Minibinder edits against translation initiation factor 6

A methionine following two glycines in a loop was the most distinctive residue at the chosen site on translation initiation factor 6 from Thermoproteota. Around it lay a mix of hydrophobic, polar and charged side chains, faced by a helical minibinder of 91 residues. All structures and binding effects described here were computed, and none was measured.

Target sequence: MNIEKINYKGNPNIGVFMFSNDKITLVPKDTDDKILNIVAKVLGSRVLRITLGGMNIVGIFVAGNNKGLLLSPLVREDEYRLIKSSFDGNVAIVKTRFTAVGNVILVNDRAAYVHPDAFDELKNYVKEYLEVEIVEKGTIAEIPTVGSAAYVNNIGGIVHPEASDREIEYLSNLFGVKMDVGTVNFGIGFIRSGLVGNNRGLLVGDRTTGPEIMRISKIFG

Starting binder sequence: SKDEEIVKIILDLADKLEKGEITLEELKNDKELKKEVKDYLKEFKLNYKQFLSIVVGAAKEKATFLKLIKTVKEKGYFDNIIDDVAPFFPN

Predicted complex (target, then binder):
């Protein structure tokens, strides 16, 4: 799997600003052309320049897989229509008090793992629009924002370093992929903040070290 | 509301940090601040390190943080803002 380092205007927390699946990659409108070219090569999906809620922090306002995208209630109607016209799949604006939906849902094409306090609000959206077989709730290393504490696709998953062996085994079985602990951006355990990926490639923030990249490469092949 | 109260504390600290009136090391060791926010942090299920991460993030991305606060308040979702932002400004 191809892994490359980028930043967003010098910020290594690229997952805050970007989202990707195999069909579409969402980036801020002001993403540099050099970075956009790298994003397009590594992720291999249609790149869409967008705001969500009028803001550039796009990555936290989206949760999704290859079947669908769940959008924050902060998303504007014109932003929704742009995504709907650009992405061949299910798209829904979610009515939830958890406006950073990307932080509260960890999902691949098989399963979802949802913030315990958001679960009842989100489970039907997740099942209907992301078309997963299984929806479960819980934490990772006592962190309830499971969408920020890990990244998973259909190949593998990387989890906050304080996750226990039991949590790693549970998540591996739930998502049907190899899961292991790691970090991004020189020791950050909020994996998704420094990682944007799909089943073709991974981008990591440019503070990510060689040893961290080796760990990610071992997990995702 | 308690969300409005803690956001005011965050913004005040972020402004002071940005202006150089306090340092992150001073905040890390500030037992009085830690006591002051303890009940808020318990309410929002945050630890003090996560709280300081939000303060630093708000100082670094102040315009975006203010726009998020304004947007959330205008749409009536303010009660969840702290849970939503804590993990996405890591330092």
């Amino acid at each position: 799997m191809n892994i490359e380092k980028i930043n967003y205007k010098g910020n290594p927390n690229i997952g805050v600003f970007m989202f990707s699946n195999d069909k579409i990659t969402l980036v801020p409108k002001d993403t540099d052309d050099k970075i956009l070219n790298i994003v397009a090569k590594v992720l291999g999906s249609r790149v869409l320049r967008i705001t969500l809620g009028g803001m550039n922090i796009v990555g936290i306002f989206v949760a999704g897989n290859n079947k669908g995208l769940l959008l924050s209630p902060l998303v504007r109607e014109d932003e929704y229509r742009l995504i709907k016209s650009s992405f061949d799949g299910n798209v829904a604006i979610v009515k939830t008090r958890f406006t950073a939906v990307g932080n509260v849902i960890l999902v691949n094409d098989r399963a979802a793992y949802v913030h315990p306090d958001a679960f009842d609000e989100l489970k039907n959206y997740v099942k209907e629009y992301l078309e997963v077989e299984i929806v479960e709730k819980g934490t990772i290393a006592e962190i309830p924002t499971v969408g920020s504490a890990a990244y998973v696709n259909n190949i593998g998953g990387i989890v906050h370093p304080e996750a226990s062996d039991r949590e790693i085994e549970y998540l591996s079985n739930l998502f049907g992929v190899k899961m292991d602990v790691g970090t991004v951006n020189f020791g950050i355990g909020f994996i998704r903040s420094g990682l944007v990926g799909n089943n073709r490639g991974l981008l990591v923030g440019d503070r990510t070290t060689g040893p961290e990249i080796m760990r990610i490469s071992k997990i995702f092949g | 509301s308690k969300d409005e109260e803690i956001v005011k504390i965050i913004l005040d600290l972020a402004d002071k940090l940005e202006k150089g009136e306090i340092t992150l090391e001073e905040l890390k060791n500030d037992k009085e601040l830690k006591k002051e926010v303890k009940d808020y942090l318990k309410e929002f299920k945050l630890n003090y390190k996560q709280f300081l991460s939000i303060v630093v993030g708000a100082a670094k991305e102040k315009a975006t943080f203010l726009k998020l606060i304004k947007t959330v308040k205008e749409k009536g979702y303010f009660d969840n803002i702290i849970d939503d932002v804590a993990p996405f400004f890591p330092n």

In the starting model, the binder's fifth helix lay against target M55, I57, F61 and L74, while its C-terminal stretch ran from the target's R97 to A100 loop across to F190. Edits always refer to binder positions. Each mutant was built on the running best, initially the starting design, and compared with it.

With K45E, the complex was predicted to be more loosely bound. Binder K45, in a loop, had formed a salt bridge with target D117, and the mutant could not be placed reliably on the target. A glutamate there probably turned an attraction into a repulsion.

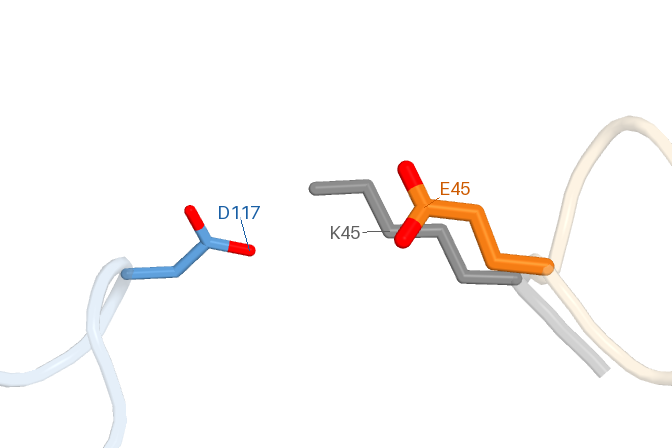
K45E and target D117, with the old side chain in gray, the new one in orange and the target's residues in blue. The close-ups each come from a single predicted structure, whose polar contacts are dashed; a bond that most other predictions lack is treated as absent in the text.

L41A was expected to come out about level with the running best. Neither leucine nor alanine at this third-helix position made lasting contact with the target. The salt bridge from binder K45 to target D117 disappeared at no evident cost, suggesting that it was dispensable and that K45E had done more than remove it.

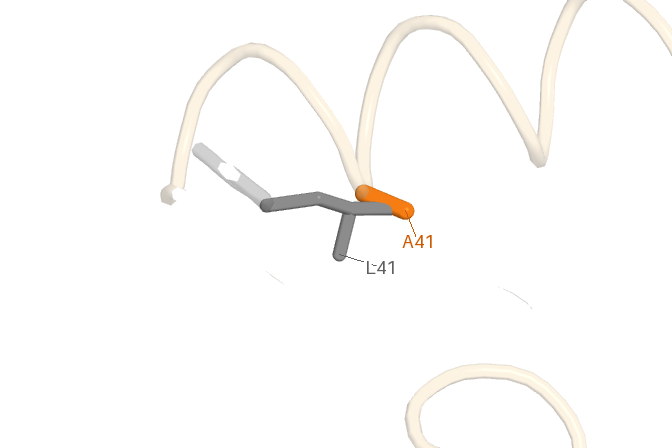
L41A, with the old binder laid onto the new pose and no target residue near enough to draw.

For N80D with P90E, computed binding showed a large loss. Binder N80 had rested on target R97 and hydrogen-bonded to its backbone, while binder P90 had fitted against target N13, I188 and S193. The mutant had no dependable pose. Replacing a rigid, nonpolar ring with a charge beside an isoleucine could have been costly, but the effects of these loop edits could not be separated.

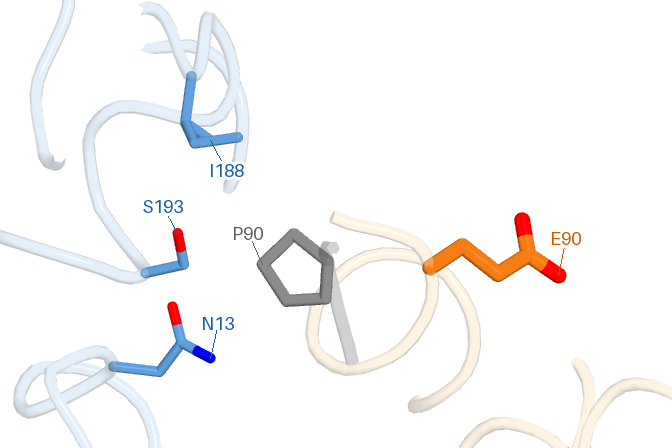
P90E beside target N13, I188 and S193.

The predicted effect of E61K on binding was strongly unfavorable. Binder E61, in a loop, had hydrogen-bonded to target N11, and with lysine the model settled on no clear arrangement. Lysine cannot accept a hydrogen bond as a carboxylate does, and it reverses the charge, either of which might have mattered.

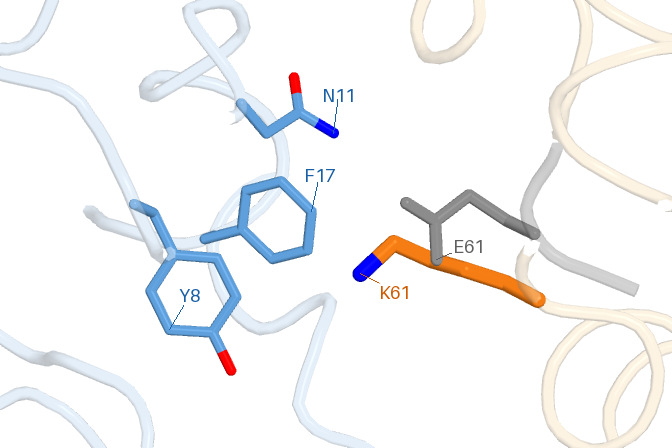
E61K with target Y8, N11 and F17.

A mutant combining E61K and T71G had sharply decreased predicted affinity. Besides removing the carboxylate that bonded to target N11, it took away the fifth-helix threonine that had leaned on target M55. Its placement was uncertain. Glycine tends to weaken helices, but E61K alone had produced a similar loss, so little could be learned about T71G.

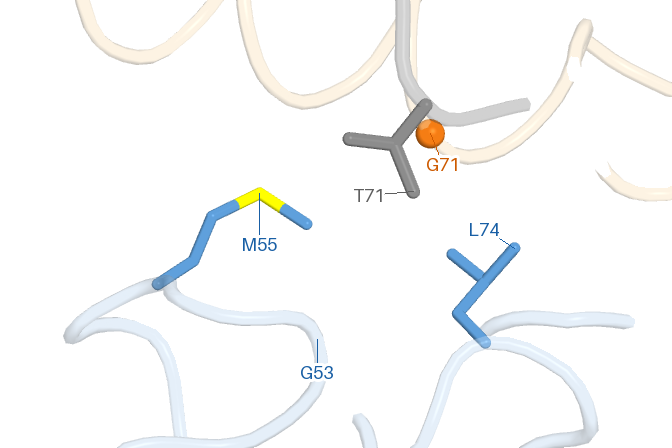
T71G near target G53, M55 and L74, with the mutant laid onto the earlier design's pose.

With Y48D, the modelled complex seemed about as tightly bound as before. This fourth-helix position had no persistent target contact as either tyrosine or aspartate. Elsewhere, binder K45 lost its salt bridge and binder D84 moved off target F98, apparently without much consequence.

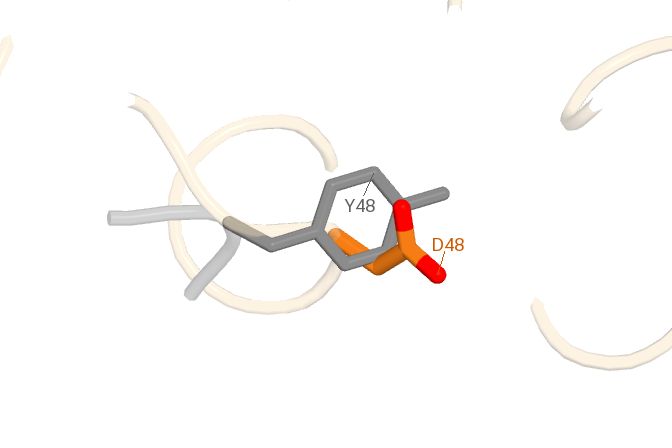
Y48D, with no target residue close enough to be shown.

K67Y was expected to fall far behind the running best. Binder K67, on the fifth helix, had lain along target M55 and hydrogen-bonded to the backbone of target G54. Tyrosine removed a positive charge close to target R76, yet no convincing pose emerged. A stiff ring may have been a poor substitute for a flexible chain able to reach the backbone.

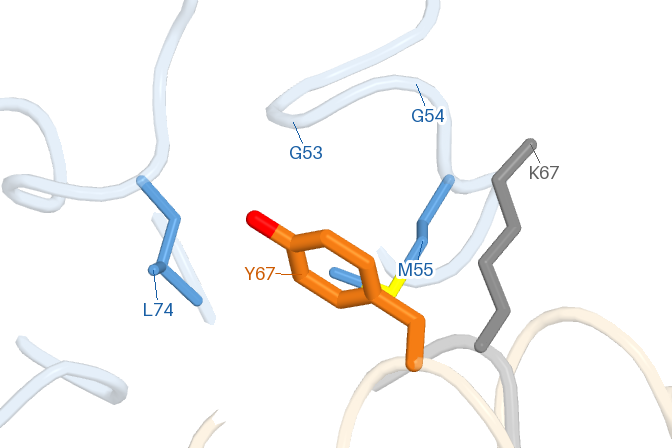
K67Y alongside target G53, G54, M55 and L74.

For T71M, the binding calculation gave rough parity with the running best. The threonine had touched target M55, whereas the longer methionine reached target G53 and L74. One patch of packing seemed to have been traded for another of similar value.

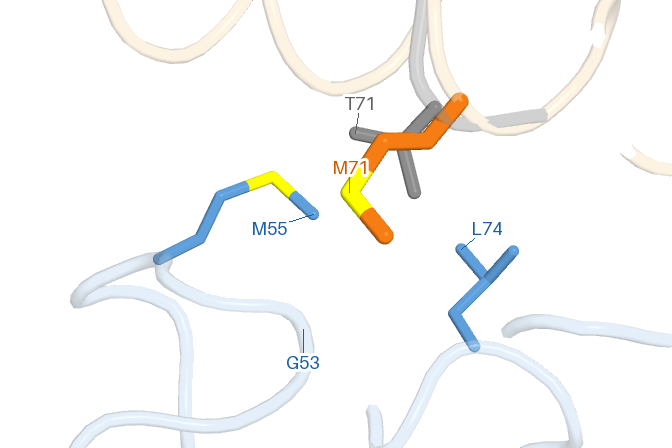
T71M among target G53, M55 and L74.

Together, K75S and Y77W had a strongly unfavorable predicted effect. Binder K75, on the fifth helix, had rested against target L74, and binder Y77, in the following loop, had nestled among target P73, T96 and T99. The pair left the binder without a well-defined position. Tryptophan might have been too large for the tyrosine's niche, although serine also gave up nonpolar surface.

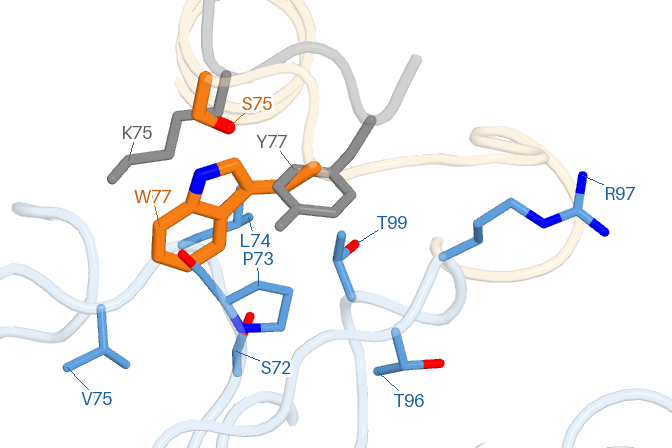
Y77W and K75S near target P73, L74, T96 and T99, with the mutant laid onto the earlier design's pose.

In the K67A mutant, computed affinity dropped far below that of the running best, and no trustworthy pose was found. Alanine could neither cover target M55 as lysine had nor bond to the target G54 backbone. Since a small side chain and an aromatic one had both fared poorly, lysine's combination of reach, flexibility and charge appeared to matter.

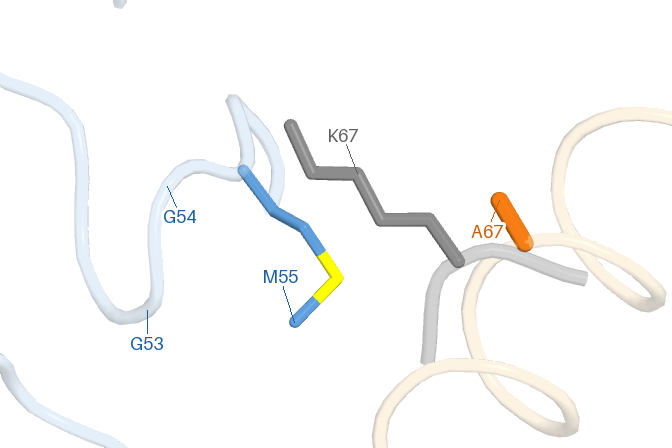
K67A next to target G53, G54 and M55.

With K75A, the complex was predicted to hold about equally well. Alanine only grazed target L74, where lysine had packed. Binder L68 picked up target I57, while binder K45 lost its salt bridge and binder N80 stopped resting on target R97. That tolerance made Y77W the likelier cause of the loss in the K75S and Y77W mutant, though serine and alanine are not equivalent.

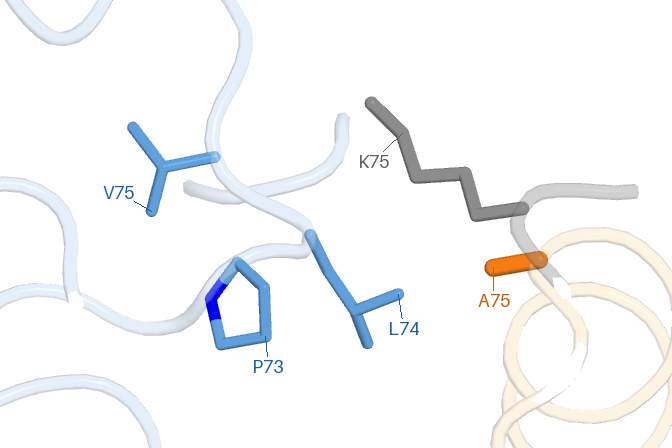
K75A with target P73, L74 and V75.

D83H was expected to finish roughly even with the running best. The aspartate, on the sixth helix, had just brushed target T145, and histidine brushed target H115 and P144 as well. Such glancing contacts probably added too little to matter.

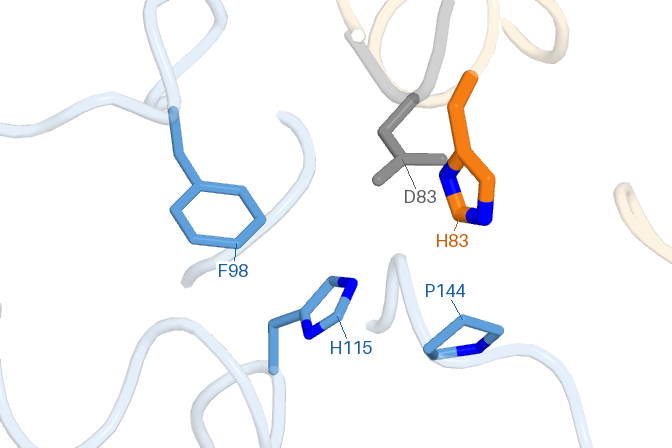
D83H near target F98, H115 and P144.

For Y48D with I54A, computed binding showed a large gain, and this mutant became the running best. Neither fourth-helix position held a steady target contact before or after, but their neighbors engaged. Binder N47 hydrogen-bonded to the backbone of target E142, and binder K49 settled against target I143 and H160. Binder K45 lost its salt bridge, binder N80 left target R97 and binder D84 left target F98.

Because Y48D alone had been neutral, the gain pointed to I54A, either by itself or in combination. A smaller side chain may have let the helix reseat closer to the target.

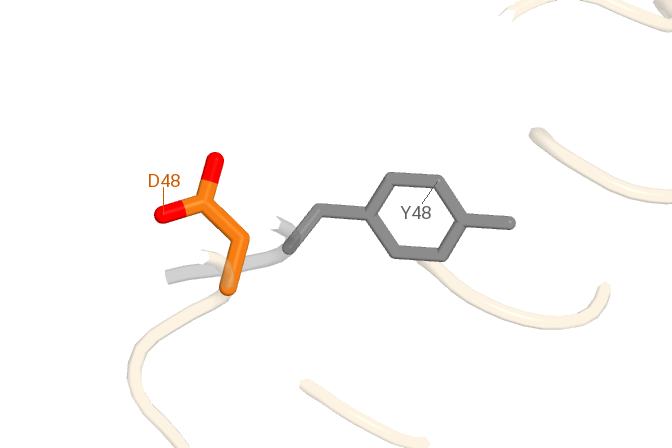
Y48D, with the old binder laid onto the new pose and no target residue within drawing range.

The predicted effect of N80H was favorable, and it was carried forward with Y48D and I54A. In the running best, this loop asparagine had come to lie on target F98, and histidine kept that contact. Binder D83 now also packed against F98, and binder D84 gained a hydrogen bond to the target T99 backbone. The flat imidazole ring may have suited the phenylalanine and steadied the next helix.

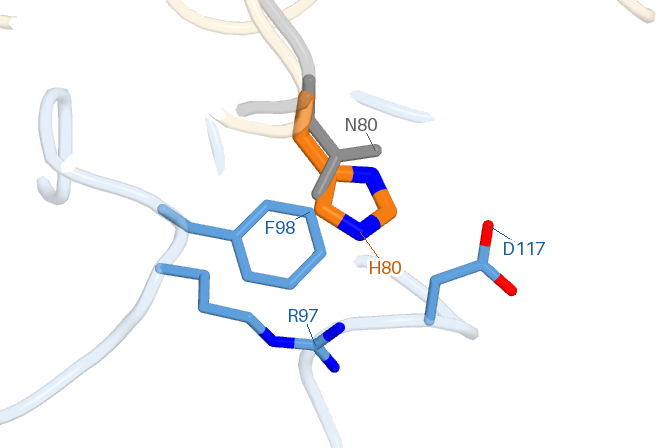
N80H with target R97, F98 and D117.

The S53I mutant had much lower predicted affinity than the running best. Serine and isoleucine at this fourth-helix position both touched target F190. With isoleucine, however, binder N47 lost its hold on target E142 and I143, and binder K49 came off I143. The K45 salt bridge returned and binder Y77 reached target L74, but these did not compensate. The branched side chain probably propped the helix away from the target.

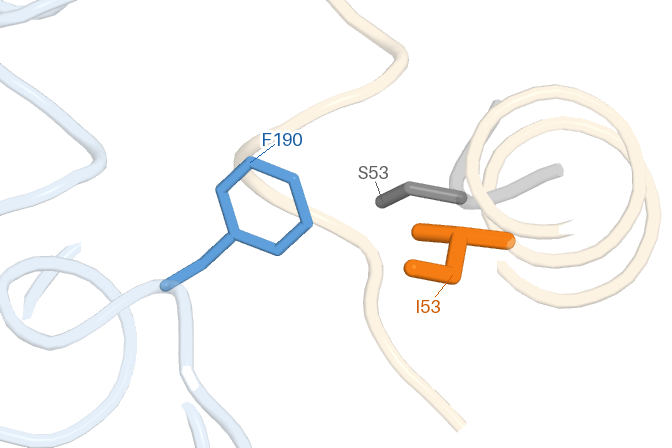
S53I against target F190.

With E61L and K67R, the modelled complex seemed far more loosely bound. Leucine exchanged the hydrogen bond to target N11 for packing on target F17. Arginine stayed on target M55 and bonded to the target G54 backbone, which lysine no longer did in the running best. Elsewhere, the contacts shifted as with S53I, including the loss of binder N47 and K49 from target I143. Neither edit was isolated, and their local contacts did not explain that more distant change.

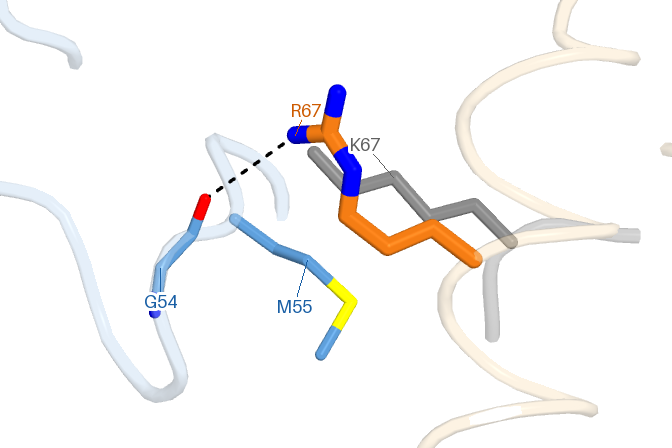
K67R beside target G54 and M55.

G57A with Y77F was expected to come out behind the running best. Binder position 57, on the fourth helix, stayed without a stable target contact, and phenylalanine kept the tyrosine's packing on target P73, T96 and T99. The contacts therefore offered no explanation, and either the added methyl or the missing hydroxyl could have been responsible.

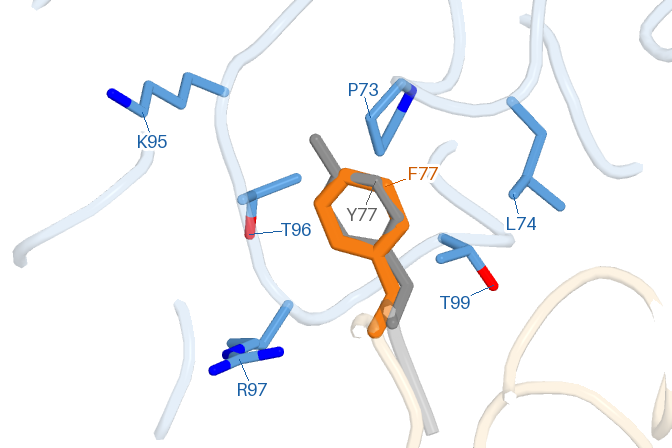
Y77F with target P73, L74, K95, T96, R97 and T99.

For S53I with Y77F, the calculation gave a large loss of binding. Isoleucine still met target F190, while phenylalanine kept target P73 and T99 but lost T96. Binder D84 added packing on T99. Binder N47 and K49 again lost their contacts with target E142 and I143, so S53I was probably enough to account for the result.

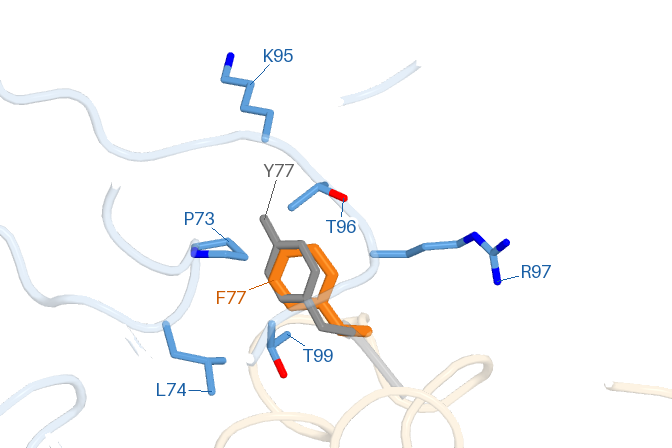
Y77F, from the mutant that also carried S53I, near target P73, T96 and T99.

The best design overall carried Y48D, I54A and N80H. It was predicted to bind far better than the start, with a confidently modelled interface.

Final binder sequence: SKDEEIVKIILDLADKLEKGEITLEELKNDKELKKEVKDYLKEFKLNDKQFLSAVVGAAKEKATFLKLIKTVKEKGYFDHIIDDVAPFFPN

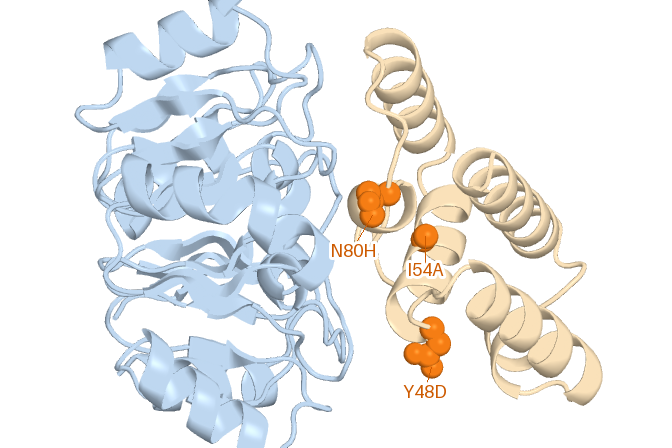
The whole final complex, with the target in pale blue, the binder in pale orange and the side chains that differ from the start as orange spheres.

The predictions favored a fourth helix seated against the target's E142 to T145 loop and F190. That arrangement came with binder D48 and A54, a small serine at 53, N47 bonding to the target backbone, and K49 packing on target I143 while pairing with target E162. Elsewhere on the binder they favored glutamate at 61 for target N11, lysine at 67 along target M55, and histidine at 80 against target F98. Tyrosine remained the best-supported choice at 77, though it was never changed alone. Binder L68, P87, F88, F89 and P90 supplied nonpolar packing, and D84 bonded to target T99 and A100, but none of these was tested singly.

Binder positions 41, 71, 75 and 83 tolerated the single edits tried, and the K45 salt bridge appeared optional. The predictions argued against glutamate at 45, a bulky branched residue at 53, lysine at 61, and alanine or tyrosine at 67.